The target is a polymerase nucleotidyl transferase domain-containing protein from Clostridia.

Target sequence: MSINEYIEFVLNKLISFYAPQSIYLFGSQARNDANEDSDIDFLIIKESNKPKRLRALEFRKELRGQNCYPVDILVYTPQEFKDECNIKGTIAYHVKREGKLLYGQKSTSAS

Starting binder sequence: MTNAERILAIEPQELQDAFMEPFTRAAIRGGERGLYREVMKLLRDTARLAREIGVERERAEDILDLIRISYGMALHEYRYAKRDQ

Co-folded model of the target and the binder:
Amino acid sequence: MSINEYIEFVLNKLISFYAPQSIYLFGSQARNDANEDSDIDFLIIKESNKPKRLRALEFRKELRGQNCYPVDILVYTPQEFKDECNIKGTIAYHVKREGKLLYGQKSTSAS
Amino acid sequence: MTNAERILAIEPQELQDAFMEPFTRAAIRGGERGLYREVMKLLRDTARLAREIGVERERAEDILDLIRISYGMALHEYRYAKRDQ
Repeated sequence: MSINEYIEFVLNKLISFYAPQSIYLFGSQARNDANEDSDIDFLIIKESNKPKRLRALEFRKELRGQNCYPVDILVYTPQEFKDECNIKGTIAYHVKREGKLLYGQKSTSAS
Repeated sequence: MTNAERILAIEPQELQDAFMEPFTRAAIRGGERGLYREVMKLLRDTARLAREIGVERERAEDILDLIRISYGMALHEYRYAKRDQ
């Protein structure tokens, strides 16, 4: 399975699992400097009452045995993304500016 | 007590906060390579010890995934903070 096929595979699972507001691809896959060793980085915008680091855990259980490429899954609430996206040095800052929207609507403004 | 022993003894809720400070410090000390080496050693040591002491398989996999989630966060925070300096 190619990396692009795997990105689409994981994207479809994320949509089903989270029913999110939006999904961004970020990091090297979003910047056109990816190579065969590049990680796949997703940021999901979805309401959650869980601590941030636990939000991806149940999804990663769904993916076990199907890890063709290294993948990072980050889940932010809409409010967290809004609060952090203008703070330099943060993940949200760079996702807002260079992330690729793969699903849904941009989280920081109604369009 | 090794880091792997400590990690396997902690409840998952408490564990989710255990990695960010050590991983951030590892990145500061040794850059991305230093962080990677430390995380890979921790994953190997944790998996090995979980098998040796009989940790339930699902719990062991949950802990390994929490390590991976925390690694991803620390790595990207380090990269972006460095870029924005």

All structures and effects on binding described here are computed, not measured.

## Round 1

The substitution Ile69→Thr alters a residue in binder helix 4 that rests against target Ala56 and Arg60. The variant ranks lower, and the starting sequence remains the working design. Thr69 hydrogen-bonds to target Arg60 but loses the packing, while binder Leu66 shifts from target Leu57 to Arg53. A polar contact is probably a poor exchange for nonpolar bulk against this target helix.

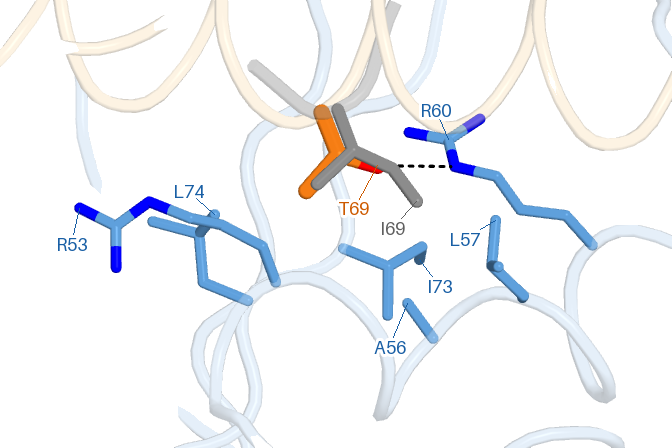
Binder Ile69→Thr, with the old side chain in gray, the new one in orange, and nearby target residues, including Ala56, Leu57 and Arg60, in blue. Here and below, any dashes link polar atoms that lie close in one sampled model; only those that persist from model to model count as bonds in the text.

## Round 2

Pro22→Ala replaces a proline in binder helix 2 that has no consistent contact with the target. The ranking is essentially unchanged, and the proline stays. Ala22 also lies off the interface. Target Leu57 trades its contact with binder Leu66 for one with binder Ile69, apparently to no net effect.

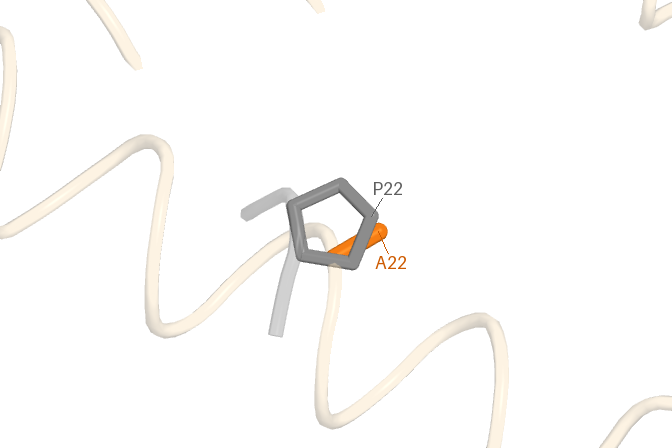
Binder Pro22→Ala, with no target residue near enough to draw.

## Round 3

Gln13→Ile, Leu66→Ile, Tyr80→Leu and Arg83→Lys enter together. Binder Gln13 grazes target Leu54, binder Leu66 meets target Leu57, and binder Tyr80 lies across target Gly89, Thr90, Ile91 and His94. Binder Arg83 forms a salt bridge with target Glu98, close to the like-charged target Arg31.

The result is a much poorer predicted binder and is discarded. Ile13 adds packing against target Pro51 and Leu54, and Ile66 also reaches Leu54. However, Leu80 loses target Gly89 and Thr90, and binder Asp84 stops packing against the same loop. Lys83 keeps the salt bridge but now also approaches target Arg97. Loss of the aromatic ring is a plausible cause, although no substitution is isolated.

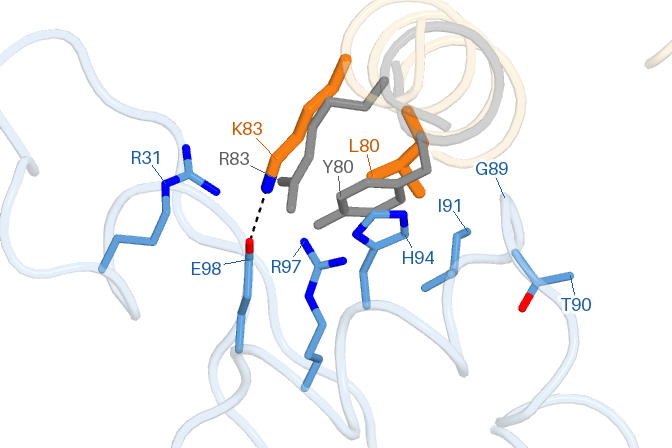
Binder Tyr80→Leu and Arg83→Lys beside target Arg31, Gly89, Thr90, Ile91, His94, Arg97 and Glu98.

## Round 4

Gln13→Leu changes the helix 2 residue that lightly touches target Leu54. The variant ranks level with the working design and is not kept. Leu13 only brushes target Pro51, probably too marginal a contact for the added hydrophobicity to matter.

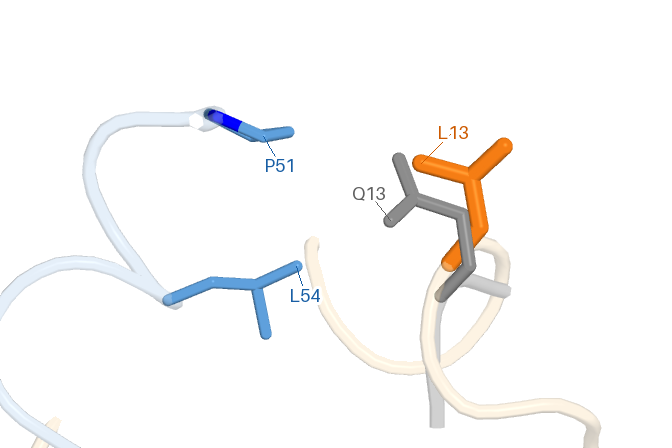
Binder Gln13→Leu near target Pro51 and Leu54.

## Round 5

Ala81→Ser adds a hydroxyl to a helix 4 residue in glancing contact with target Gly89. Predicted binding is about the same, so alanine is retained. Ser81 makes the same faint contact, and its hydroxyl finds no partner on the target.

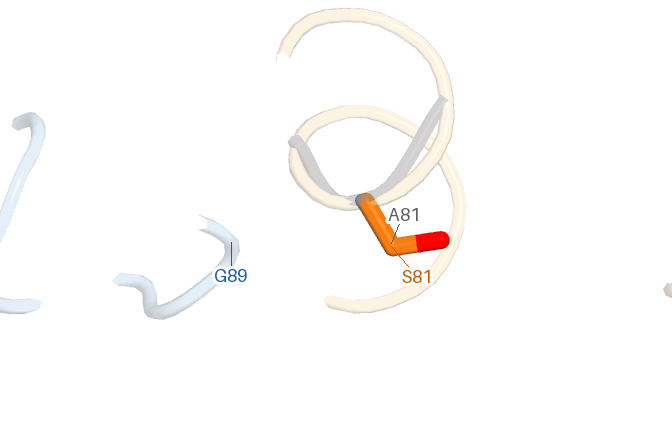
Binder Ala81→Ser next to target Gly89.

## Round 6

Tyr80→Arg replaces the binder ring that covers target Gly89, Thr90, Ile91 and His94. This variant ranks far lower and is dropped. No reliable bound arrangement is predicted, so new contacts cannot be assigned. The site likely needs a broad, uncharged surface, which a flexible cation would supply poorly, particularly with target Arg31 nearby.

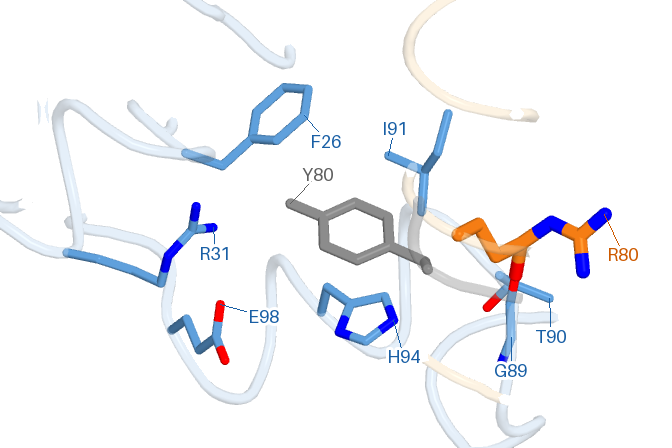
Binder Tyr80→Arg with target Phe26, Arg31, Gly89, Thr90, Ile91 and His94.

## Round 7

Arg83→His alters the binder residue that pairs with target Glu98 while lying near target Arg31. The ranking holds steady, and the working design keeps arginine. His83 merely skims target His94, and binder Asp84 loses its packing with target Lys88. Removing an attraction and a repulsion together may leave the balance even.

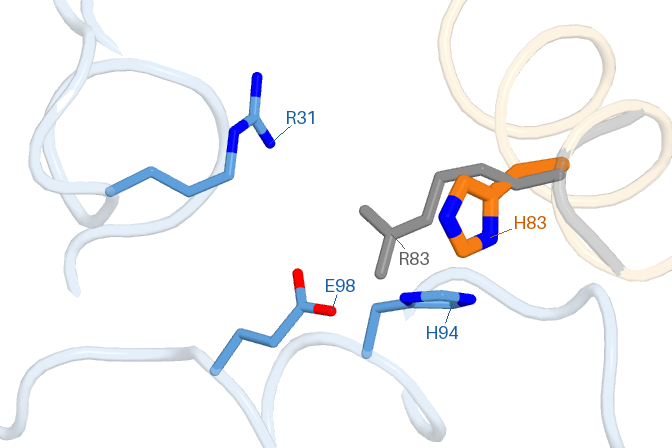
Binder Arg83→His among target Arg31, His94 and Glu98.

## Round 8

This round combines Gln13→Ser, Asp62→His, Glu77→Leu and Tyr80→Arg. Binder Gln13 grazes target Leu54, and binder Asp62 touches target Leu57 while forming salt bridges with Lys61 and Arg64. Binder Glu77 and Tyr80 both meet target Ile91, with the tyrosine extending over Gly89, Thr90 and His94.

The combination ranks far lower and is set aside. Its placement on the target is too uncertain to interpret. Tyr80→Arg has this effect alone and could suffice here, leaving the other substitutions unresolved.

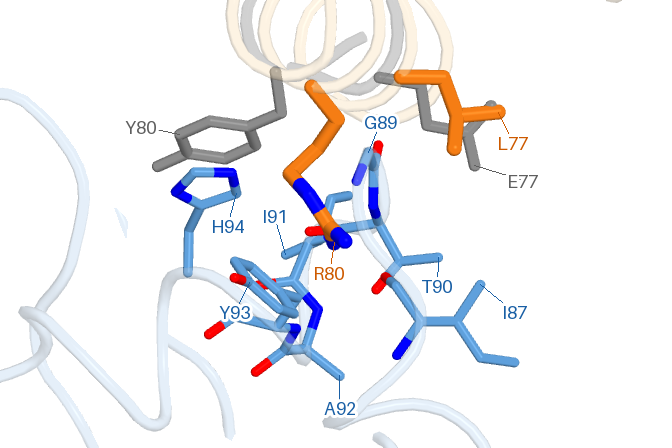
Binder Tyr80→Arg and Glu77→Leu, superimposed on the earlier design's pose, near target Gly89, Thr90, Ile91, Tyr93 and His94.

## Round 9

Glu58→Asp, Asp62→Tyr, Arg83→Met and Asp84→Ile affect both ends of binder helix 4. At one end, Glu58 pairs with target Lys61, and Asp62 with target Lys61 and Arg64. At the other, Arg83 pairs with target Glu98, and Asp84 hydrogen-bonds to target His94 and the Gly89 backbone.

A much poorer predicted binder results, and nothing is carried forward. The variant has no dependable modelled position on the target. Stripping polar partners from both ends may be responsible, but the individual effects cannot be separated.

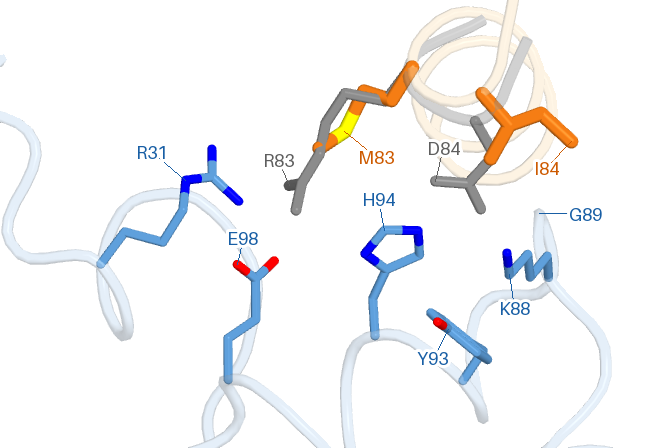
Binder Asp84→Ile and Arg83→Met with target Arg31, Lys88, Gly89, His94 and Glu98.

## Round 10

Glu14→Phe, Leu15→Asp and Ala26→Arg in binder helix 2 accompany Tyr36→Phe in helix 3. None of the original residues contacts the target consistently. The variant ranks higher and becomes the working design.

The new residues also lack stable target contacts in this prediction, but the interface shifts. Binder Glu21, Leu66 and Ile69 now gather around target Arg53, while binder Met20 withdraws from it. Binder Leu66 leaves target Leu57, and binder Tyr80 leaves target Gly89. The gain may reflect altered seating of the helices and cannot be assigned to any one substitution.

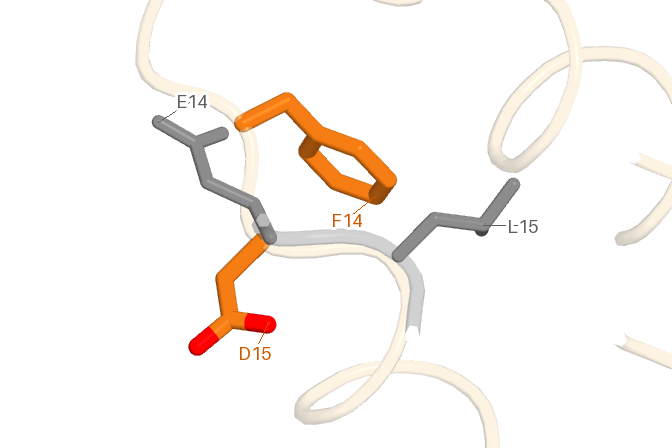
Binder Glu14→Phe and Leu15→Asp, with the old binder overlaid on the new pose and no target residue within drawing range.

## Round 11

Pro22→Ala is made again, now in the updated working design, where the proline still lies off the interface. The variant is a better predicted binder and is adopted. Ala22 does not engage the target, but binder Asp17 gains packing against target Pro51. Alanine has the backbone hydrogen-bond donor that proline lacks and may regularize helix 2. Given the neutral result in round 2, the benefit seems to depend on the surrounding sequence.

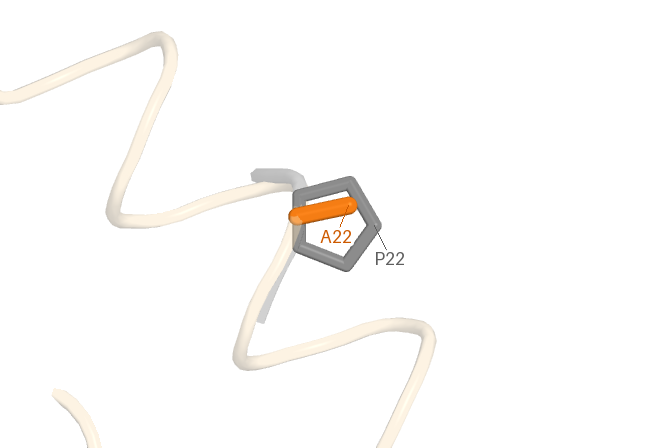
The binder's Pro22→Ala site, too far from the target for any of its residues to appear.

## Round 12

Glu58→Lys reverses the charge of a binder residue that forms a salt bridge with target Lys61. It ranks lower, and glutamate stays. The bridge disappears, and Lys58 makes only slight contact with target Arg64. A contact that binder Phe14 now makes with target Pro51 in the working design is also lost. Repulsion from target Lys61 and Arg64 is the likely penalty.

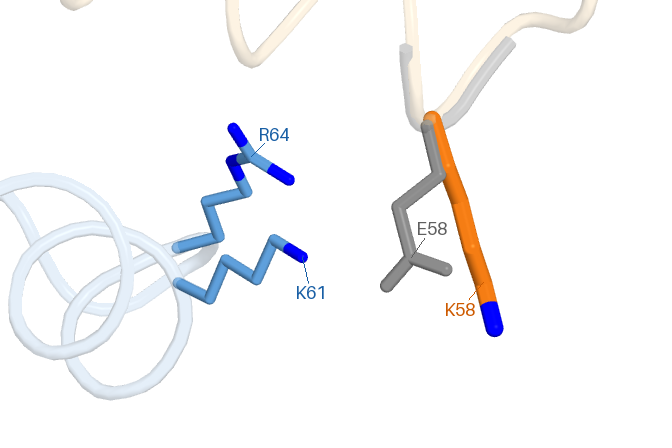
Binder Glu58→Lys near target Lys61 and Arg64.

## Round 13

Asp17→Asn, Glu58→Ala, Glu61→Val and Asp65→Ala each replace a binder acid with a neutral residue. Asp17 pairs with target Arg53 and lies against target Pro51 and Leu54, while Glu58 pairs with target Lys61. Binder Glu61 has a backbone hydrogen bond with target Arg64, and binder Asp65 pairs with that arginine while resting on target Arg60.

The variant ranks far lower and is not retained. Asn17 touches target Arg53 without a salt bridge, Ala58 disengages, and Val61 and Ala65 scarcely reach the target. The unchanged binder Asp62 also loses its bridge to target Arg64. Together, these losses suggest that this basic face needs acidic partners.

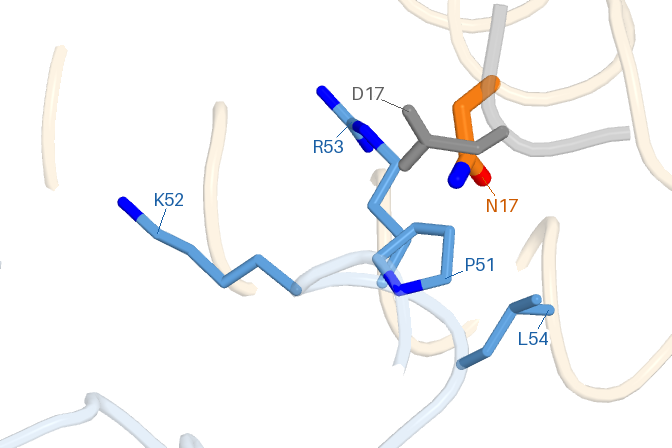
Binder Asp17→Asn beside target Pro51, Lys52, Arg53 and Leu54.

## Round 14

Glu21→Gln neutralizes a helix 2 residue that leans on target Arg53. There is no appreciable change in rank, and the working design stands. Gln21 preserves the contact, suggesting that charge matters little here. Binder Asp17 gains a hydrogen bond to the target Arg53 backbone, while binder Phe14 parts from target Pro51.

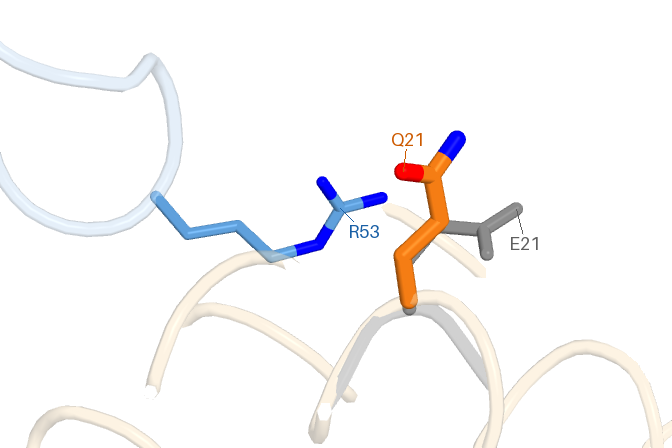
Binder Glu21→Gln alongside target Arg53.

## Round 15

Arg68→Trp places a large aromatic group at a helix 4 position with no regular target partner. The two designs rank similarly, and arginine is kept. Trp68 finds no partner either, so its bulk probably goes unused. Small contact changes around target Pro51 and Arg53 have no evident net effect.

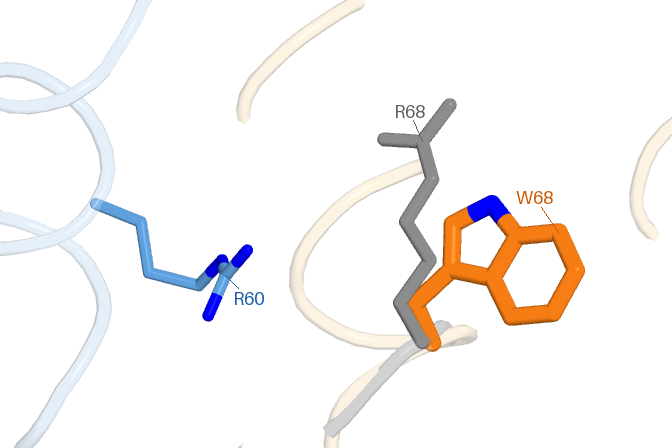
Binder Arg68→Trp shown with target Arg60.

## Round 16

The substitutions are Met20→Leu, Asp62→Phe, Asp65→Glu and Leu66→Met. Binder Met20 grazes target Arg53, and binder Leu66 sits against target Arg53 and Leu54. Both aspartates form salt bridges with target Arg64, and Asp65 also touches target Arg60.

This is a much poorer predicted binder, and it is discarded. Leu20 remains peripheral, Phe62 settles on target Leu57, Glu65 pairs with target Arg60, and Met66 keeps only target Leu54. Target Arg64 thus loses its salt bridges, along with its hydrogen bond to binder Glu61, and binder Ile69 separates from target Ala56. The losses at Arg64 plausibly contribute, though no single substitution can be blamed.

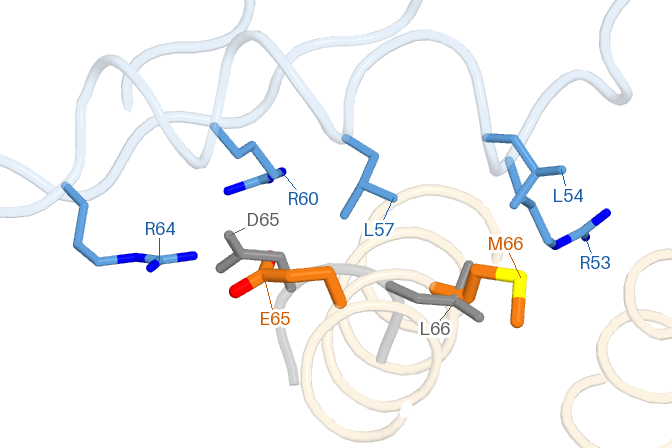
Binder Asp65→Glu and Leu66→Met with target Arg53, Leu54, Leu57, Arg60 and Arg64.

## Round 17

Pro12→Ser changes a binder loop residue just before helix 2 that has no persistent target contact. The variant ranks higher and is taken as the working design. Ser12 also stays off the interface, and the contacts do not explain the gain. A less constrained loop is one possibility.

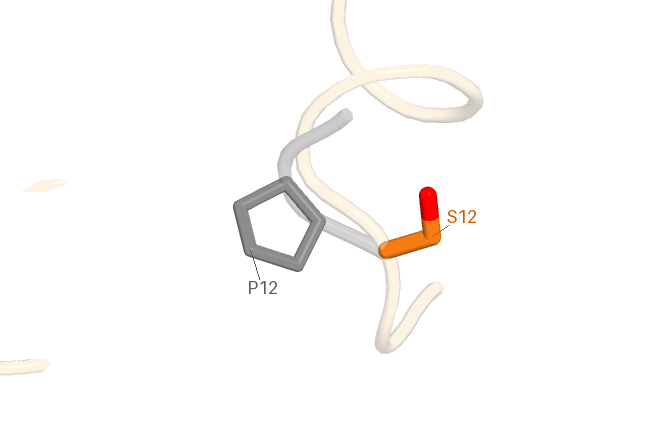
Binder Pro12→Ser, with no target residue close enough to show.

## Round 18

Glu58→Asp shortens the binder acid paired with target Lys61. Predicted binding is comparable, and the substitution is not adopted. Asp58 loses the salt bridge and only brushes target Arg64, while binder His76 loses packing with target Asp41. The bridge therefore seems dispensable, which supports positive charge as the problem in round 12.

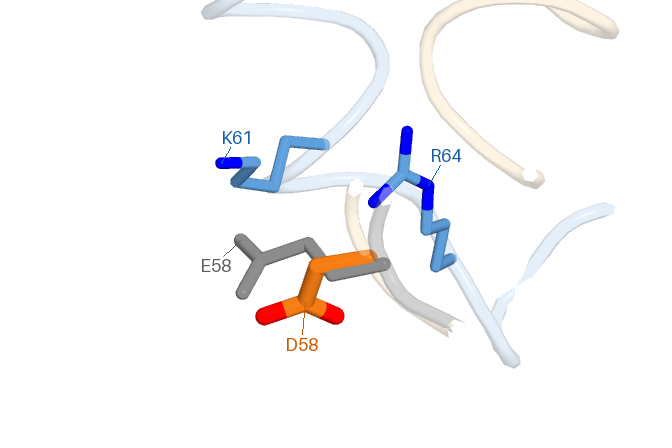
Binder Glu58→Asp near target Lys61 and Arg64.

## Round 19

Phe14→Glu restores the starting residue where the binder's phenyl ring meets target Pro51. The rank stays about the same, and phenylalanine remains. Glu14 lightly touches target Leu54, while target Arg53 gains a hydrogen bond with binder Ser70 and loses packing with binder Asp17. The ring appears unnecessary for maintaining the gain from round 10.

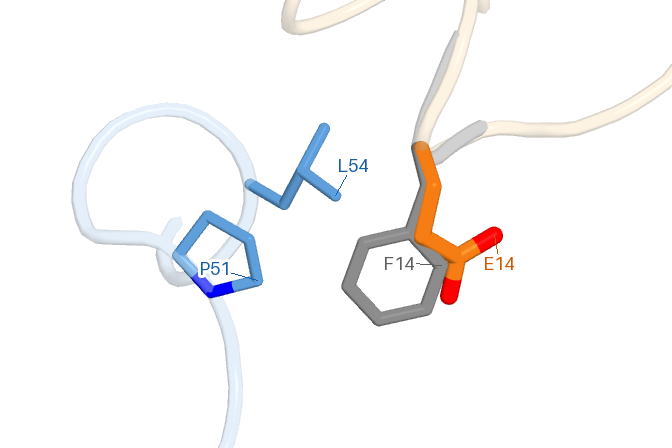
Binder Phe14→Glu beside target Pro51 and Leu54.

## Final design and target preferences

The best design overall is the one from round 17: MTNAERILAIESQFDQDAFMEAFTRRAIRGGERGLFREVMKLLRDTARLAREIGVERERAEDILDLIRISYGMALHEYRYAKRDQ

It carries Pro12→Ser, Glu14→Phe, Leu15→Asp, Pro22→Ala, Ala26→Arg and Tyr36→Phe. It ranks far higher than the starting binder, and its interface is predicted with confidence.

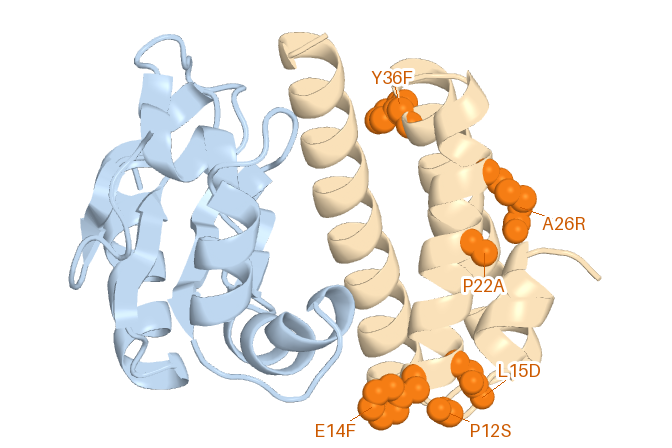
The final complex, with the target in pale blue, the binder in pale orange, and side chains that differ from the start as orange spheres.

The predictions favor acidic side chains facing the target's basic surface. Binder Asp17 pairs with target Arg53, binder Asp62 with target Lys61 and Arg64, and binder Asp65 with target Arg64, which binder Glu61 also contacts. The evidence for these residues is collective, since they change only in groups. Binder position 58 accepts either acid but disfavors lysine.

Along helix 4, the predictions favor nonpolar bulk at binder Ile69, against target Arg53, Ala56, Leu57 and Arg60, and an aromatic ring at binder Tyr80, against target Phe26, Ile91 and His94. Other modelled contacts are not tested individually. Binder Met73 rests on target Lys52, Arg53 and Leu74, binder His76 hydrogen-bonds to target Asp41 and Asp72, and binder Asp84 hydrogen-bonds to target Gly89 and His94.

The single substitutions tried at binder positions 13, 14, 21, 68, 81 and 83 make little difference. All the gains come from positions initially outside the interface, including the prolines in and just before helix 2. The predictions thus favor preserving the central contacts and adjusting the supporting scaffold, while avoiding a small polar residue at binder position 69, positive charge at 58 or 80, and wholesale removal of the interface acids.